Redesigning a minibinder against a blue copper protein

The target is a blue (type 1) copper domain-containing protein from Alphaproteobacteria.

Target sequence: MVGEVKVDGGKRLKNLVVYLEPADAKTAAAVKHQRVTQKGRRFNPRISVIVAGGNVTYVNDEDQEIDHNVYSLSKTRKFDIGLASKGSKHTVEFTKPGVVKYYCSVHKNMDGIVVVVPSPYFAVLDKPGEFKLDGVPAGAWRLSAAITHRRYKAKPVALSITGEQPASVELRISRKRRKR

Starting binder sequence: NEIEELLKDDPKLFNETKKYYKKLIKEGIKDRREIYRKFGEYIDEEEKKDPDVDQEFIIMVMRYLIQ

The two are predicted to dock like this:
Amino acid sequence: MVGEVKVDGGKRLKNLVVYLEPADAKTAAAVKHQRVTQKGRRFNPRISVIVAGGNVTYVNDEDQEIDHNVYSLSKTRKFDIGLASKGSKHTVEFTKPGVVKYYCSVHKNMDGIVVVVPSPYFAVLDKPGEFKLDGVPAGAWRLSAAITHRRYKAKPVALSITGEQPASVELRISRKRRKR
Amino acid sequence: NEIEELLKDDPKLFNETKKYYKKLIKEGIKDRREIYRKFGEYIDEEEKKDPDVDQEFIIMVMRYLIQ
Repeated sequence: MVGEVKVDGGKRLKNLVVYLEPADAKTAAAVKHQRVTQKGRRFNPRISVIVAGGNVTYVNDEDQEIDHNVYSLSKTRKFDIGLASKGSKHTVEFTKPGVVKYYCSVHKNMDGIVVVVPSPYFAVLDKPGEFKLDGVPAGAWRLSAAITHRRYKAKPVALSITGEQPASVELRISRKRRKR
Repeated sequence: NEIEELLKDDPKLFNETKKYYKKLIKEGIKDRREIYRKFGEYIDEEEKKDPDVDQEFIIMVMRYLIQ
């Protein structure tokens, strides 16, 4: 299928993940394992995508004896791997779909993101625009996006995959209303 | 600048968060990892008072202050 992401009000969002629901948790070819390194006082890659039920292995890959940490206060997945020395490895499981922001609690300006998607049918976009999802089985789906900016959300779109694809599906992203 | 944006976005929540941070410092809690842990507890308590509290905003303010 093909589509286009548009942002109401013209906000220039970055690093978003379009995806389909419902979850196909039984797909064996899903991205279930990711490796994230801590090197140069950065998480590499800064943004990882996994299918719900997958995991991330964090590796302190520094060339020097520099300690790190990975800490998340996100409601979706709270965790703390403790103090991580050079060469150490720690694996964290993610079962709940959502955006999980994590940080090094040792060094400032050192953060990363795991986007947990409900199915293997997703695409990572550097900015809003056109996208393509290949190999989607026939059936009823819901198109949405995980957005790293806390004030923005996607309006989910119901669609059907039948073998004849729609010309294009539009996904709109808008600013969340402030309560008060 | 980032502090101006945080203050403009929610001055009340910014100041409440800063007050809690200052309380931790006054209590002698200066270790970055312990501050992160205490803020996890604080966010849980704030959620009990208001389930819709902007938890990510609290985290952003804490990370700004701890630098």

All structures and binding effects described here are computed and, however plausible, have not been measured.

Variant 1. The starting binder is the first template. In its helix 3, Y36 lies against target Y71, Y103 and S105, while I43 only grazes target L73. What do the substitutions Y36→Q and I43→L do? Result: The pair is predicted to stabilize the complex, and this variant becomes the template. Q36 hydrogen-bonds to Y71 and S105, and L43 settles against L73, as does binder M62. Polar pairing and a closer hydrophobic fit may both contribute.

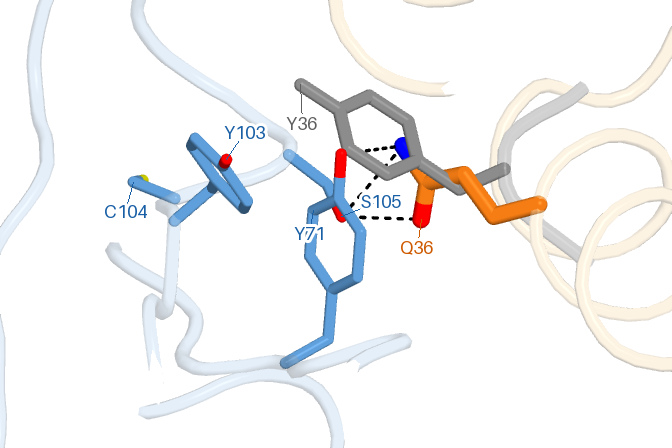
Y36→Q beside target Y71, Y103, C104 and S105, with the old side chain in gray, the new one in orange and target residues in blue. Throughout, dashed lines are the polar contacts of just the one model drawn; the discussion ignores those that don't recur across predictions.

Variant 2. In binder helix 4, F57 rests on target R150, and I59 on target L73 and Y103. How do F57→W and I59→L fare? Result: This is expected to be a much weaker binder. W57 still meets R150, but L59 loses Y103, and binder L43 leaves L73. The altered shapes may disturb the hydrophobic packing.

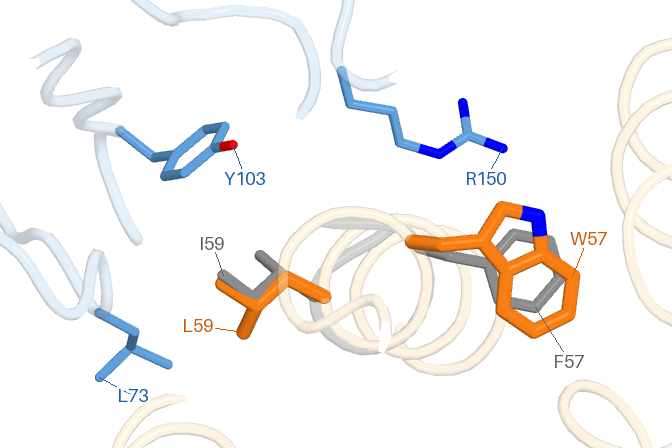
I59→L and F57→W with target L73, Y103 and R150.

Variant 3. Binder D10, in a loop, brushes target R178, while R63 in helix 4 hydrogen-bonds to target Y71 and leans on Y103. What follows from D10→T and R63→F? Result: The calculation strongly disfavors them. T10 skims target R150, and F63 contacts target Y103 and N109 without bonding to Y71. A ring may be a poor replacement for a hydrogen-bond donor here, though T10 could share the blame.

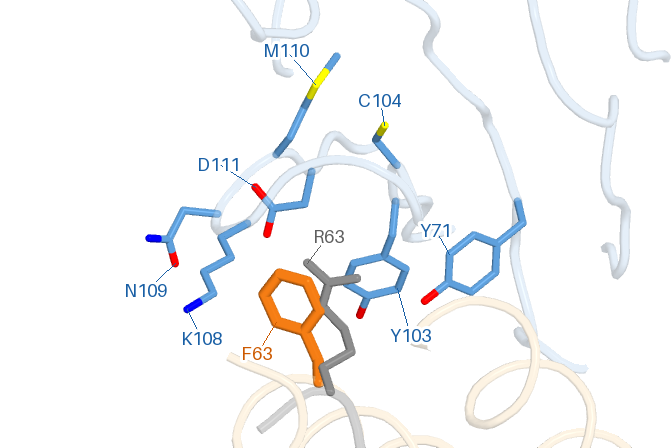
R63→F among target Y71, Y103, C104 and K108 to D111.

Variant 4. In binder helix 4, Q55 grazes target K75 and F57 lies on target R150. What about Q55→N with F57→M? Result: The calculation favors this variant, which becomes the template. Both new residues touch the target only lightly. Binder D9 gains a salt bridge to target R175, and binder E47 switches from target K75 to K78, so the benefit may be indirect.

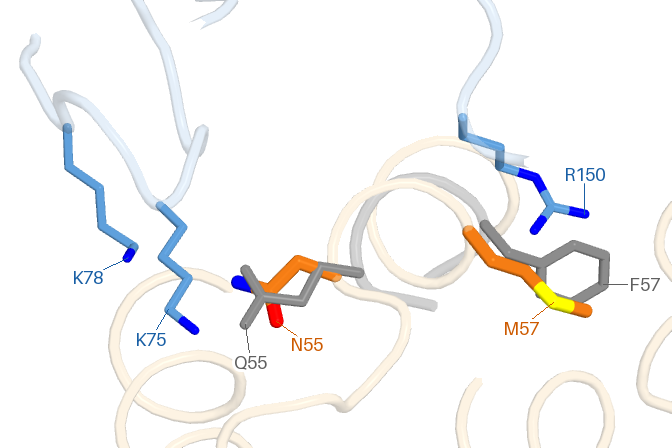
F57→M and Q55→N with target K75, K78 and R150.

Variant 5. Binder R33 in helix 3 forms a salt bridge with target D80, and I59 sits on target L73 and Y103. What happens with R33→S and I59→M? Result: They are predicted to destabilize the complex. M59 keeps both neighbors, but S33 merely brushes target S105, and binder D50 loses its bridge to target K179. The missing charge pairs are a plausible cause.

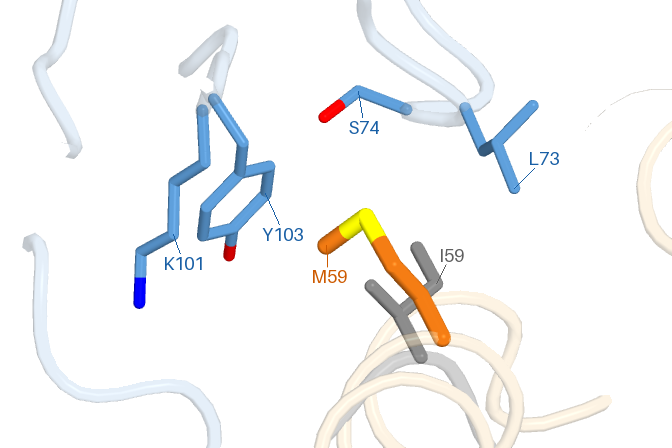
I59→M beside target L73, S74, K101 and Y103.

Variant 6. Binder L6 in helix 1 hardly reaches target R150, whereas loop residue D54 forms a salt bridge with it. How does the calculation treat L6→M and D54→Q? Result: It disfavors them. M6 has no lasting contact, and Q54 only skims target R150 and R151. A neutral amide probably serves these arginines less well than a carboxylate.

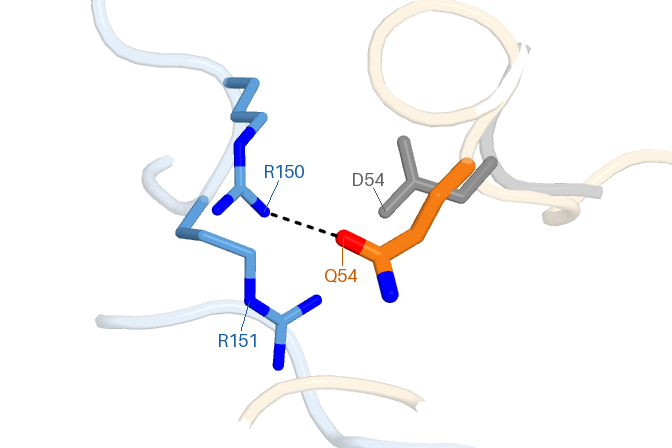
D54→Q near target R150 and R151.

Variant 7. Binder D9 in helix 1 pairs with target R150, R151, R175 and R178. E56 in helix 4 bridges to target K101 and touches R150. What comes of D9→N and E56→D? Result: A much weaker binder is expected. N9 makes no stable contact, D56 touches K101 without a salt bridge, and binder D54 loses its bridge to R150. Removing a charge shared among several arginines seems especially costly.

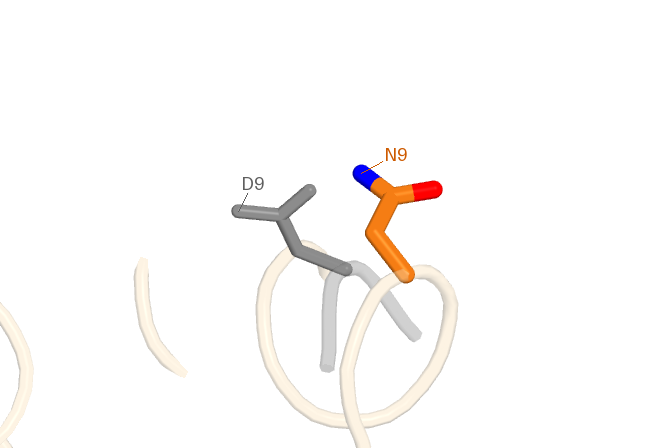
D9→N, with the old binder overlaid on the new pose and no target residue near enough to draw.

Variant 8. Binder E47 in helix 3 touches target K75 and bridges to K78, while loop residue D52 bridges to target K179. What is the effect of E47→W and D52→Y? Result: The complex is predicted to be destabilized. The rings rest on K75 and K179, but both salt bridges vanish. Packing against the lysines apparently fails to compensate.

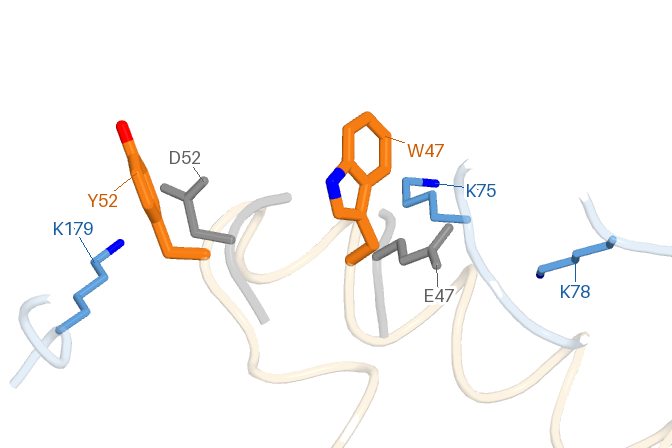
E47→W and D52→Y with target K75, K78 and K179.

Variant 9. What if E47→R alone reverses the binder charge facing target K75 and K78? Result: Predicted stability is about unchanged, and the template stays. R47 still touches K75 but brings a like charge near K78, while binder N55 gains a hydrogen bond to the backbone of target L73. The E47 bridge seems dispensable, which casts more suspicion on D52→Y or the bulk of W47 in variant 8.

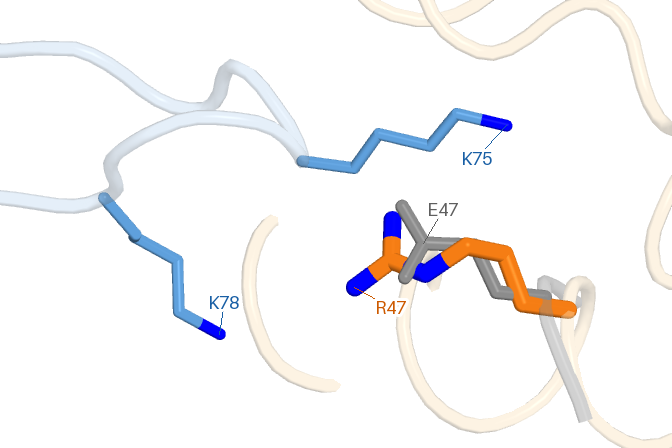
E47→R beside target K75 and K78.

Variant 10. Binder D54 bridges to target R150, and R63 contacts target Y71 and Y103. How do the charge-preserving D54→E and R63→K compare? Result: This variant is expected to be a weaker binder. E54 pairs with target R151 instead, and K63 keeps Y103 but loses the hydrogen bond to Y71. Geometry, beyond charge, probably matters at one or both positions.

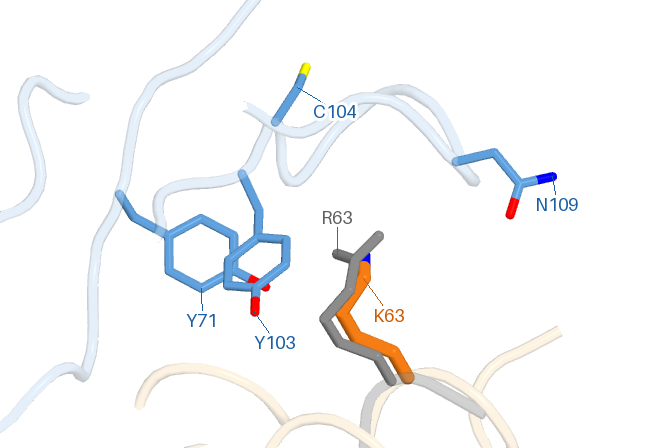
R63→K with target Y71, Y103, C104 and N109.

Variant 11. Binder Q36 hydrogen-bonds to target Y71, and I59 lies on target L73 and Y103. What if Q36→Y restores the starting residue alongside I59→L? Result: The calculation disfavors the combination. Y36 recovers its original contacts, but L59 again misses Y103, and binder M62 leaves L73. Together with variant 2, this suggests that leucine fits poorly, although it is never tested alone.

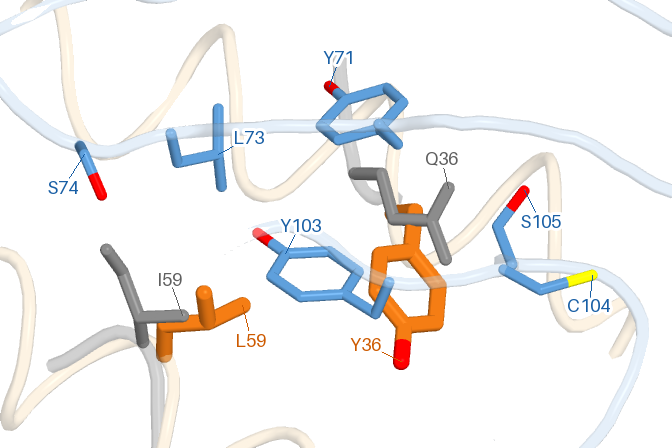
Q36→Y and I59→L with target Y71, L73, S74, Y103, C104 and S105.

Variant 12. At the same binder positions, facing target Y71, L73 and Y103, what do Q36→S and I59→R bring? Result: They are predicted to destabilize the complex greatly. S36 preserves the bond to Y71, while R59 trades Y103 for target S74. A long, charged side chain probably suits this largely hydrophobic patch badly.

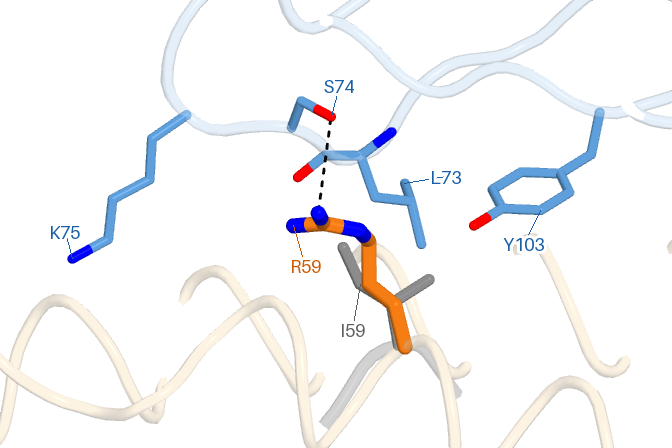
I59→R beside target L73, S74, K75 and Y103.

Variant 13. Binder E56 bridges to target K101 and rests on R150. What does E56→D do by itself? Result: The calculation shows no real preference, so E56 stays. D56 retains both interactions, suggesting that either acid serves. This points to D9→N as the main liability in variant 7.

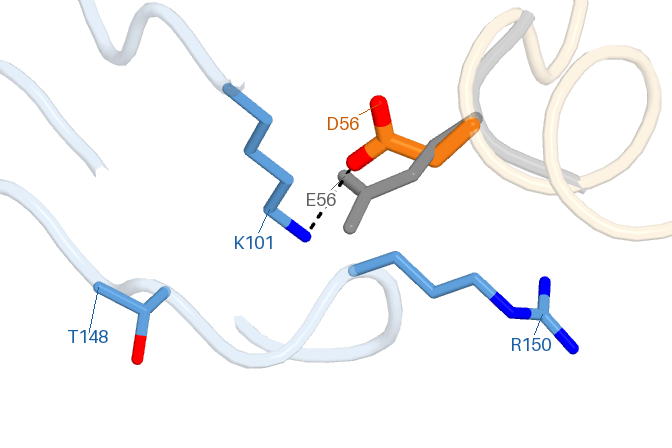
E56→D with target K101, T148 and R150.

Variant 14. Binder D54 pairs with target R150, and I59 covers target L73 and Y103. How do D54→M and I59→V perform? Result: A weaker binder is expected. V59 keeps both contacts, but M54 has no consistent partner, and binder D9 also loses its bridge to R150. The missing acid is the likelier cause.

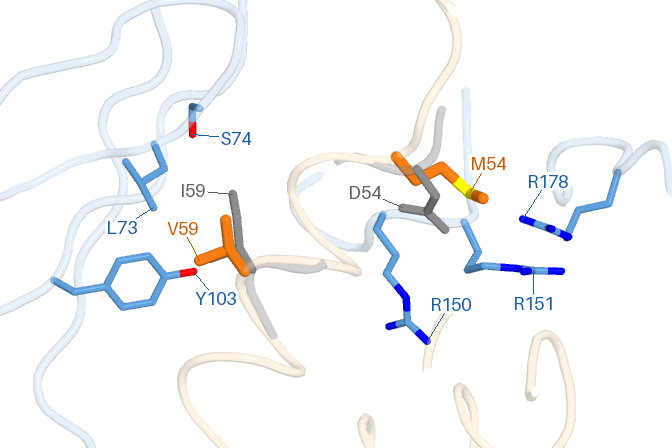
I59→V and D54→M with target L73, S74, Y103, R150, R151 and R178.

Variant 15. Binder K8 in helix 1 just reaches target R178, and E56 pairs with target K101. What does K8→R with E56→D give? Result: Predicted stability stays much the same, and neither substitution is kept. R8 makes no regular contact, while D56 holds the K101 bridge. The side chain at position 8 seems to contribute little.

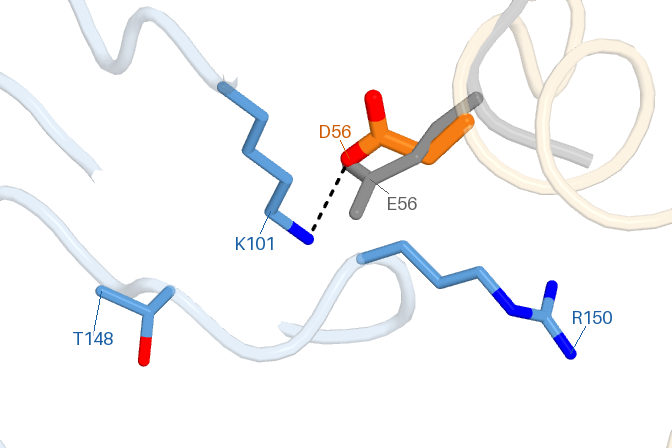
E56→D near target K101, T148 and R150.

Variant 16. What happens when I59→T alone changes the binder residue lying on target L73 and Y103? Result: It is predicted to stabilize the complex, giving a new template. T59 keeps both contacts, while binder N55 bonds to the L73 backbone and touches target S74. Threonine branches like isoleucine but is smaller and more polar, which may let helix 4 sit more comfortably against this target loop.

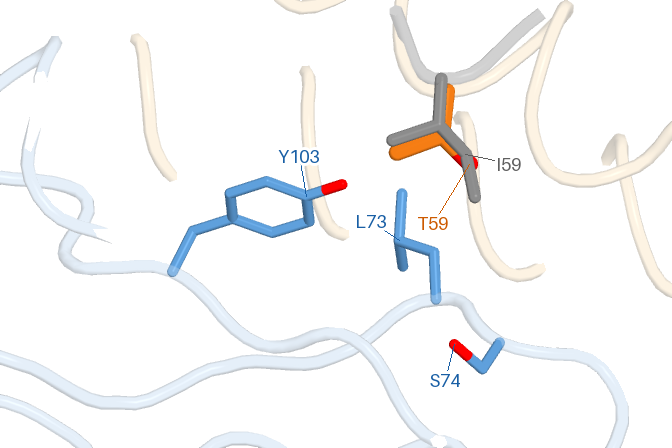
I59→T beside target L73, S74 and Y103.

Variant 17. Binder K8 now makes a backbone hydrogen bond with target R178, and L43 lies against target L73 and K78. What do K8→L and L43→V change? Result: The variant is expected to bind about as well, and the template stays. L8 rests on R178, while V43 only grazes its neighbors. Binder Q36 loses its bond to target Y71, but binder D9 and D10 gain contacts with target K179, so gains and losses may cancel.

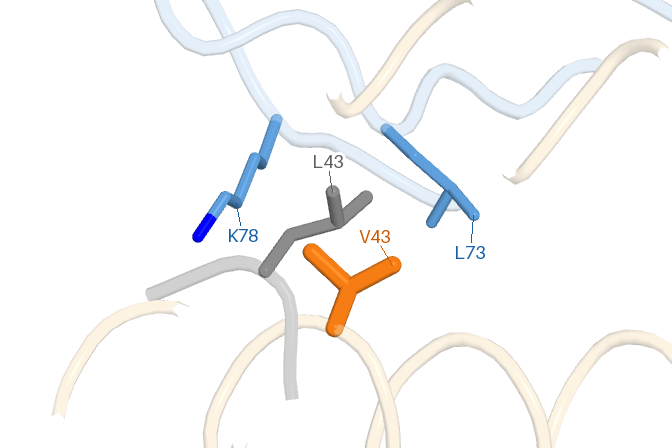
L43→V with target L73 and K78.

The best design is variant 16, carrying Y36→Q, I43→L, Q55→N, F57→M and I59→T. It is expected to be a much stronger binder than the starting design, and its interface is modelled with confidence.

Final binder sequence: NEIEELLKDDPKLFNETKKYYKKLIKEGIKDRREIQRKFGEYLDEEEKKDPDVDNEMITMVMRYLIQ

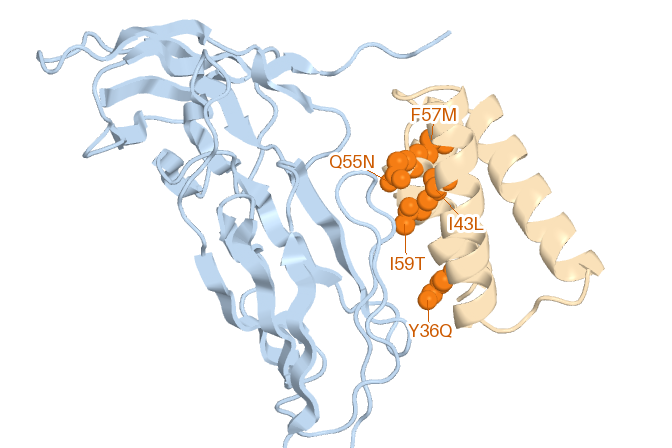
The final complex, with the target in pale blue, the binder in pale orange and side chains that differ from the start as orange spheres.

The predictions favor a binder that offers acids to this target's basic surface. Aspartates at binder positions 9 and 54 engage the arginine cluster around target R150, and either acid at 56 serves target K101. Binder D44 and D50 pair with target K78 and K179, while binder R33 meets target D80.

Around target Y71, L73 and Y103, the calculation favors a small, branched threonine at binder position 59, with hydrophobic L43 and M62 on L73 and the hydrogen-bond donors Q36 and R63 at Y71. Binder positions 8 and 47 appear more forgiving.

The clearest predicted liability is removing the charge of binder D9. Replacing D54 or R63, or putting leucine, methionine or arginine at 59, also looks best avoided, though each of these is tested only alongside another substitution.